Reshaping a nanobody against a Wenyingzhuangia glyoxalase

The target is a glyoxalase from the bacterium Wenyingzhuangia, or possibly one domain of it. Its site is a mostly helical surface that mixes aromatic side chains with polar and charged ones, and the binder is a 118-residue nanobody. All structures and outcomes here are computed rather than measured, with each effect drawn from comparing predicted interfaces.

Target sequence: MQNKQSLRPVITTAEINEHTSATEKFQNTVLRPVIKMQHHIIIALFNSYLKHSDFDINTLEKDKRMEFLKTVVSRNQHMRNQYVGIVSGMFTDEEFDHYLTNPAEYGRRIIQIIGQRLQDSY

Starting nanobody: EVQLVESGGGLVQPGGSLRLSCAASDYTKTFLAMGWYRQAPGKGREFVAAITYSGRTEYADSVKGRFTISRDNSKNTVYLQMNSLRAEDTAVYYCAAELVMVGDPDYWGQGTQVTVSS

Structure prediction before any mutation:
């Protein structure tokens, strides 16, 4: 088994400087790399959800499809808990300790980033 | 802000028929499923029937063969055709709409009374 940190992609578009808040630093250095690393699992979970819902998302026009994706990610508590677990399970102990200083905010940010990734993927 | 508006309840003799309708007020929402539950006096709310967006149906064993559920996706409306009604079908019938998980209603109507008595 490889080390969790060694599996993370380099995120070259994020800017970190002395003016970046601690929350934004954690988002750009931990959340985004982990979410990118977990991309295939994130998509697989969502495809399983669509299959078990007997729902072909392609039957919706783009604007309704984006609205559906936003709604599901924001309101489906089981899915939100699964995604937070998928992402936070890849944190180091130190990263998880930091996550626990503001878990509501970091949970929200995880879901926002995954939500955008889903909208970009469907 | 979604409101579910039921109609079609009433008093009917055993063996009779009723047709229930329920319309959702928010046309911007796509509901994965819509359905009907019922609650008799002194009992818990129980599942009656559901229909997915694609038209796949599920029925409680007690109503199979007698009740038919259908929906009109363009109007966010679900219908329940109830035939061969029995006294044990007497209940308040609640419309339910499932926004994000099949089997997990997010919205409920106020209910419509169905009474089957001779």

The nanobody starts with all its binding loops engaged. CDR1 rests against the target's Phe55, Leu60 and Phe68, CDR2 meets Asp54 and Phe55, and CDR3 lies along Thr71, Val72, Arg75 and Asn76. Each round makes swaps in the best nanobody so far, called the reference.

Round 1 tries Tyr27Val + Thr30Tyr + Ser54Tyr + Arg56His, and the variant is predicted to be a worse binder than the reference. In the starting CDR2, Ser54 hydrogen-bonds to the target's Asp54 and Arg56 forms a salt bridge with it. In CDR1, little Thr30 nestles against the target's Phe55 and Leu60. Lost charge pairing or crowding could be responsible, but the variant cannot be placed reliably, so its contacts are unknown.

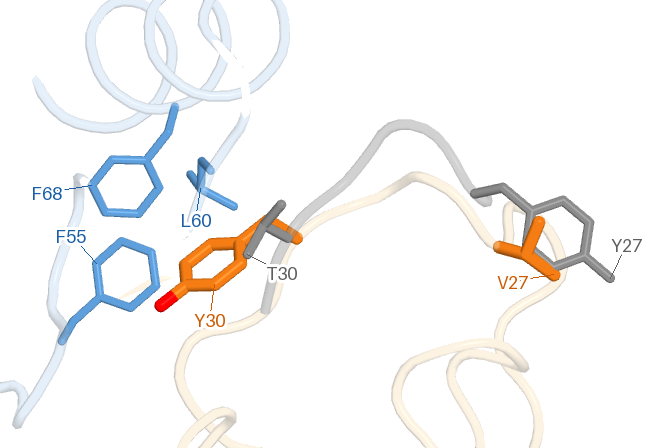
Thr30Tyr and Tyr27Val, overlaid on the earlier pose near target Phe55, Leu60 and Phe68, with old side chains gray, new ones orange and target residues blue. Dashes in these pictures mark polar contacts in a single prediction; only those that persist from model to model count as bonds in the text.

Under Thr30Val + Leu99Met + Met101Val + Val102Thr in round 2, predicted binding is better. In CDR3, flexible Met99 gives up the target's Thr71 and reaches its hydrophobic Phe68 and Val72, while staying against Arg75. Binder positions 101 and 102 previously only grazed the surface. Now Val101 rests on the target's His52 and Ser53, with a backbone hydrogen bond to the latter, and Thr102 sits against the target's Tyr49 and His78. Val30 keeps target Leu60 but leaves Phe55, and the binder's Tyr27 and Val100 lose backbone bonds to target Lys64 and Tyr49, respectively. A closer CDR3 fit probably outweighs those losses. All four swaps enter the reference.

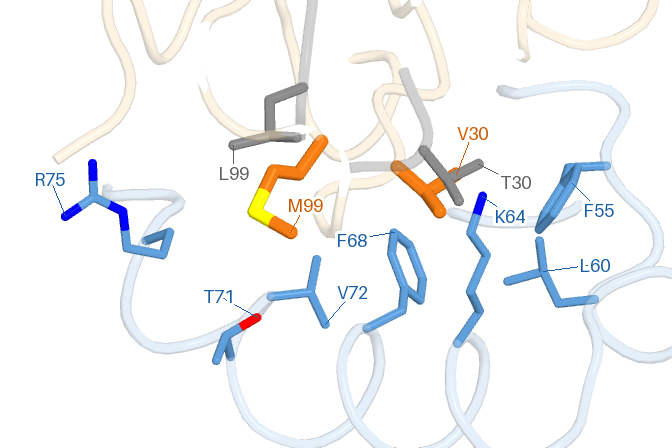
Leu99Met and Thr30Val with target Phe55, Leu60, Phe68, Val72 and Arg75.

In round 3, our model suggests that Tyr27Leu + Thr28Asn + Leu32Gln + Val101Leu greatly hinders recognition of the target. The binder's Leu32 normally lies against target Ser53, Phe55 and Phe68, and a polar amide is likely a poor partner for those rings. No dependable complex emerges to check that reading, and the reference stays.

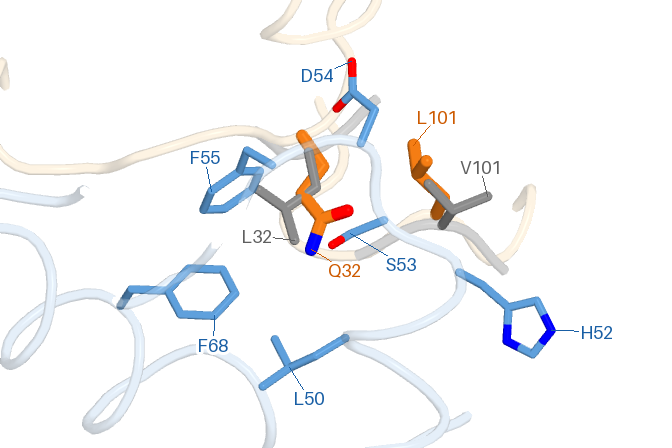
Leu32Gln and Val101Leu with target His52, Ser53, Phe55 and Phe68.

Round 4's variant, Thr28Lys + Val101Gln, is predicted to bind less well than the reference. Binder Thr28 only brushes the target's Glu67, whereas Val101 is seated on the target's His52 and Ser53. Long, polar glutamine may fit that seat poorly, though the variant's position is too uncertain to tell.

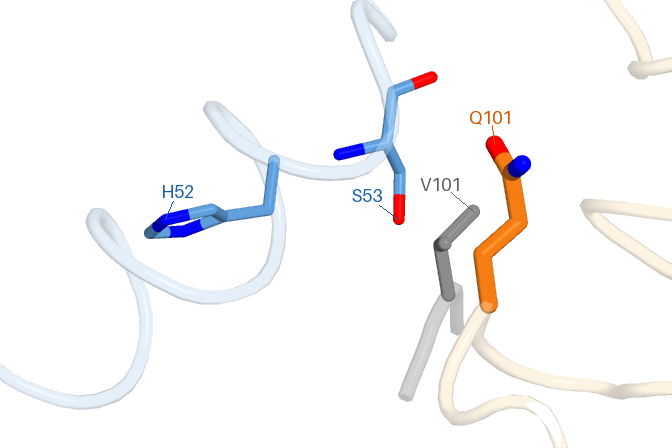
Val101Gln beside target His52 and Ser53.

With Thr102Arg + Tyr107Ser in round 5, modelled binding is far worse, and no convincing arrangement is found. Both swaps disturb CDR3 contacts. Arginine brings bulk and charge to where threonine met the target's Tyr49 and His78, and serine is probably too short to copy tyrosine's packing and hydrogen bond with target Arg75.

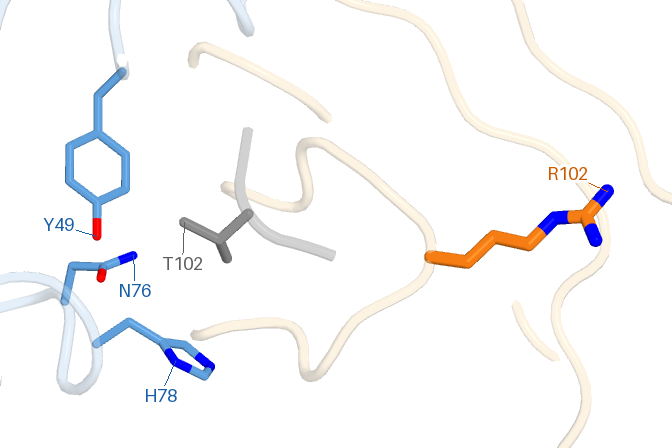
Thr102Arg, overlaid on the earlier pose, with target Tyr49, Asn76 and His78.

For round 6, the model suggests that Asp104Leu + Tyr107Asp leaves recognition about the same. Asp107 replaces tyrosine's hold on target Arg75 with a salt bridge. Meanwhile, position 104 loses its hydrogen bond to target His78, and the binder's Glu1 and Lys29 lose salt bridges to target Arg75 and Glu67, respectively. Gain and losses seem to cancel, and the swaps are not kept.

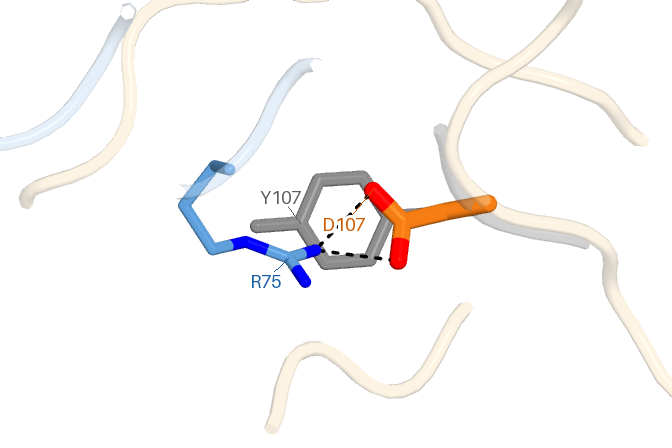
Tyr107Asp beside target Arg75.

The Thr102Ala + Tyr107Phe variant of round 7 is computed to be a worse binder than the reference. Ala102 no longer packs against the target's Tyr49 and His78. Phe107 still leans on target Arg75 but lacks the hydroxyl for a hydrogen bond. Binder Val30 picks up target Phe68, apparently too little to make up for the trimming.

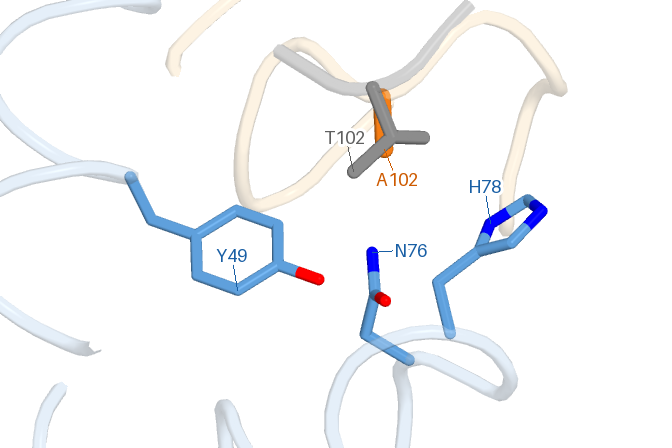
Thr102Ala with target Tyr49, Asn76 and His78.

Under round 8's Ala33Leu + Glu58Asn + Val101Met + Thr102Val, binding is expected to be worse. The new contacts cannot be read with confidence. Binder positions 33 and 58 had no lasting contact to lose, so suspicion falls on 101 and 102, which return to the residues that only skimmed the target at the start.

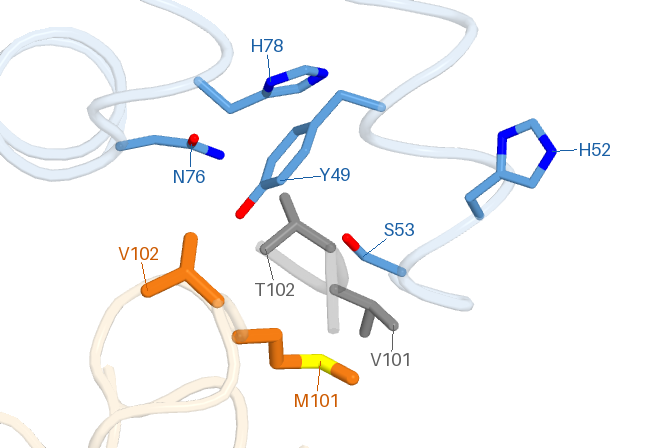
Val101Met and Thr102Val with target Tyr49, His52, Ser53 and His78.

In round 9, our model suggests that Leu32Asp + Thr52Ala + Ser54Gly + Asp104Phe severely hinders recognition, leaving no trustworthy pose. The side chains that hydrogen-bonded to the target's Asp54 and His78 are gone. Asp32 also brings a charge to the spot beside target Phe55 and Phe68, where shedding its surrounding water would probably be costly.

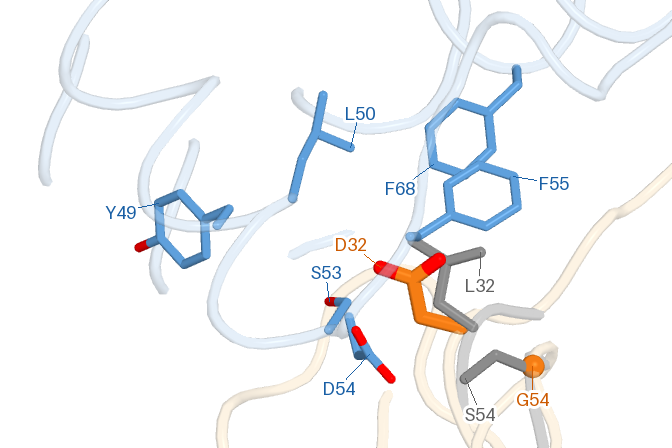
Leu32Asp and Ser54Gly, overlaid on the earlier pose, with target Ser53, Asp54, Phe55 and Phe68.

Round 10 brings Thr28Phe + Val30Lys + Leu32Ile + Met99Ile, predicted to be a far worse binder than the reference. Lysine puts a charge where valine touched target Leu60. The isoleucines remain hydrophobic but branch near the backbone, which may spoil the fit around target Phe68. Without a settled structure, these remain guesses.

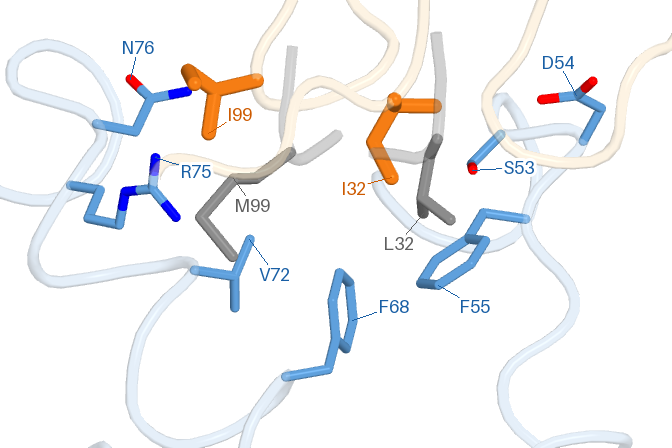
Leu32Ile and Met99Ile with target Phe55, Phe68, Val72 and Arg75.

With Tyr53Leu + Val101Tyr + Thr102Leu + Asp106Asn in round 11, predicted binding is far worse and the docking is uncertain. The binder loses the ring that lay on target Phe55 and alters its hydrogen-bonding partner for target Asn76. Larger residues at 101 and 102 may also overfill the space around the target's Tyr49 and His52.

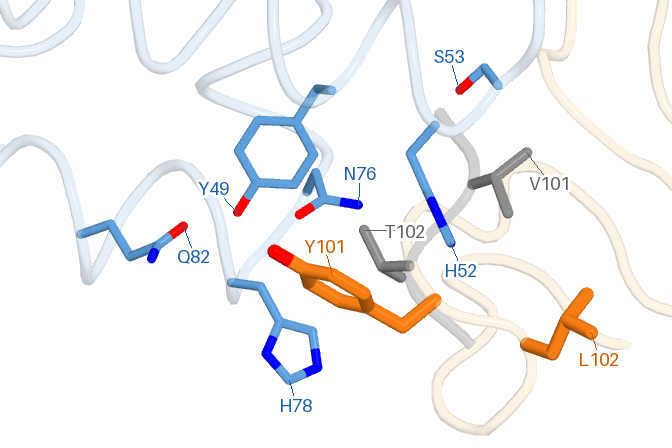
Val101Tyr and Thr102Leu, overlaid on the earlier pose, with target Tyr49, His52, Ser53 and His78.

In round 12, the model suggests that Ser54Tyr enhances recognition. This CDR2 serine offered a hydrogen bond to the target's Asp54. Tyrosine instead lays its ring against the target's Asp54 and Phe55 and reaches far enough to hydrogen-bond with Thr59, while binder Met99 gains contact with target Thr71. As a lone swap it earns the credit, probably through its broader surface, and joins the reference. It also appeared in round 1, a reminder that a losing group can hide a useful change.

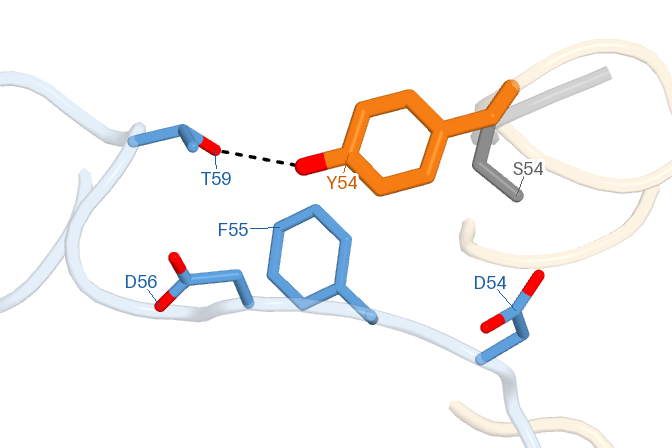
Ser54Tyr with target Asp54, Phe55, Asp56 and Thr59.

Round 13's Val101Ile + Tyr107Glu variant is modelled as a far worse binder than the reference. Ile101 keeps valine's contacts with target His52 and Ser53, Glu107 trades tyrosine's contacts with target Arg75 for a salt bridge, and binder Arg56 gains a salt bridge to target Asp54. These contacts do not explain so large a drop.

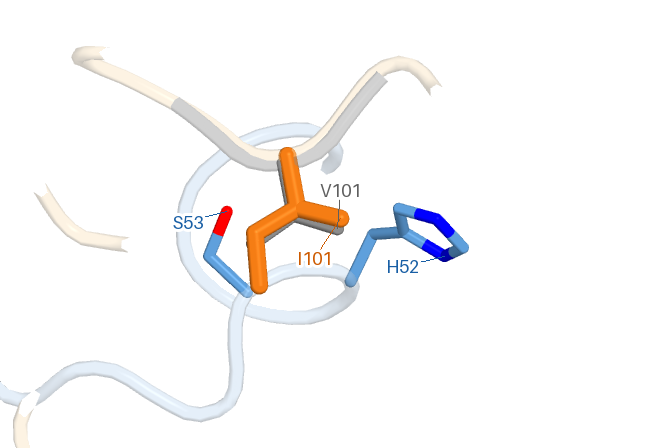
Val101Ile beside target His52 and Ser53.

Under Tyr54Ser + Glu58Asn + Met99Leu + Val101Met in round 14, computed binding is far worse, with no clear placement. Three of these swaps restore starting residues, presumably surrendering the gains at the target's Thr59, Phe68 and His52 together.

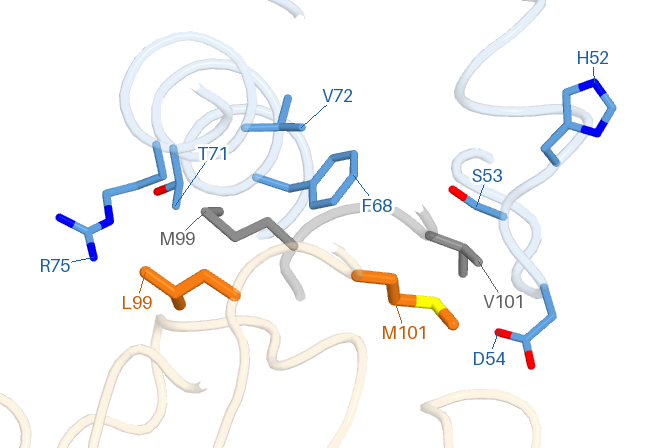
Met99Leu and Val101Met with target His52, Ser53, Phe68, Val72 and Arg75.

For round 15, our model suggests that Lys29Leu + Ala33Leu greatly enhances recognition. In CDR1, position 29 abandons a salt bridge with the target's Glu67 and packs against Arg75, whose long side chain offers some nonpolar surface. Binder Tyr54 adds packing on target Thr59 and a hydrogen bond to the backbone of target Asp56, while Met99 and Tyr107 lose packing on target Thr71 and Arg75, respectively. Leu33, like the alanine before it, makes no lasting target contact. It might help shape the loops, but it was also in round 8's losing variant, and neither swap is tested alone. Both are carried forward.

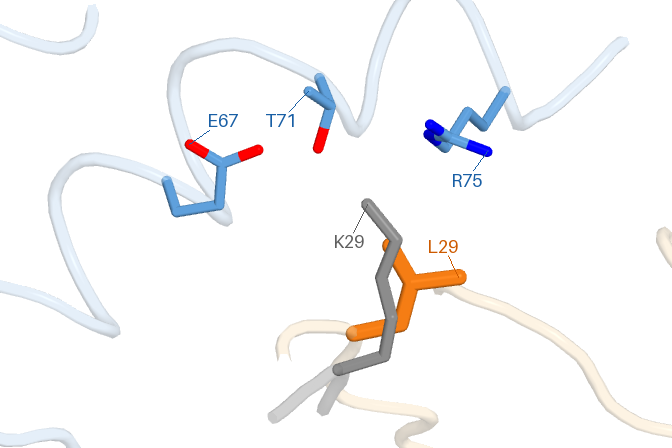
Lys29Leu with target Glu67, Thr71 and Arg75.

Round 16 tries Leu29Ser + Met99Tyr + Val100Tyr + Asp104Leu, which is predicted to bind far less well than the reference. Binder Met99 fits against the target's Phe68, Val72 and Arg75, and Val100 against its Tyr49, Asn76 and Met79. Adjacent tyrosines may be too bulky there, and Ser29 would offer target Arg75 little to pack against. The pose is too doubtful to confirm either idea.

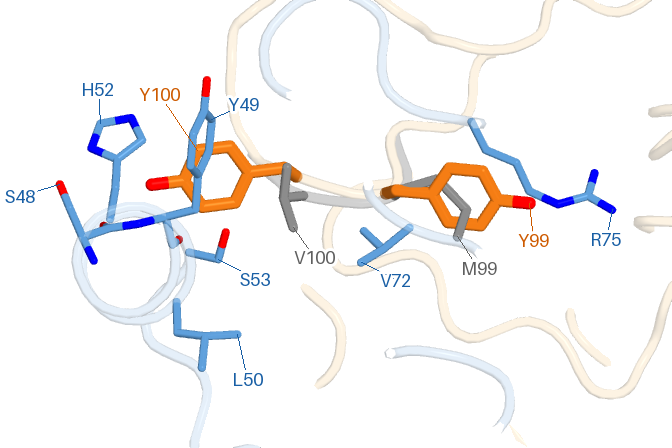
Val100Tyr and Met99Tyr, overlaid on the earlier pose, with target Tyr49, Ser53, Val72 and Arg75.

The best design overall comes from round 15 and carries Lys29Leu + Thr30Val + Ala33Leu + Ser54Tyr + Leu99Met + Met101Val + Val102Thr. It is predicted to bind far better than the starting nanobody, with a confidently modelled interface.

Final nanobody: EVQLVESGGGLVQPGGSLRLSCAASDYTLVFLLMGWYRQAPGKGREFVAAITYYGRTEYADSVKGRFTISRDNSKNTVYLQMNSLRAEDTAVYYCAAEMVVTGDPDYWGQGTQVTVSS

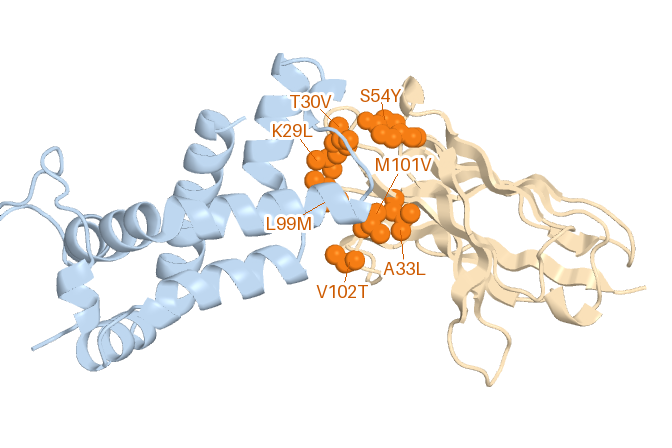
The whole final complex, with the target pale blue, the binder pale orange and side chains that differ from the start as orange spheres.

For this target, the predictions favor hydrophobic cover over its Phe55, Leu60, Phe68 and Val72, supplied by the binder's Val30, Leu32, Tyr53 and Met99. They favor tyrosine at binder position 54, where it can both pack and hydrogen-bond, and leucines at 29 and 33 as a pair. In CDR3 they prefer compact side chains at 100 to 102, namely valine, valine and threonine. Polar Asp104, Asp106 and Tyr107 then bond to the target's His78, Asn76 and Arg75, although leucine at 104 with aspartate at 107 does about as well.

The predictions disfavor variants with polar or charged residues at binder positions 30 and 32, anything larger than valine at 100 or 101, or replacements for Met99 and Thr102. Those warnings all come from grouped swaps, so they are less certain than the case for Tyr54. Designs that add a salt bridge show no predicted advantage here, and close-fitting shape appears to matter more.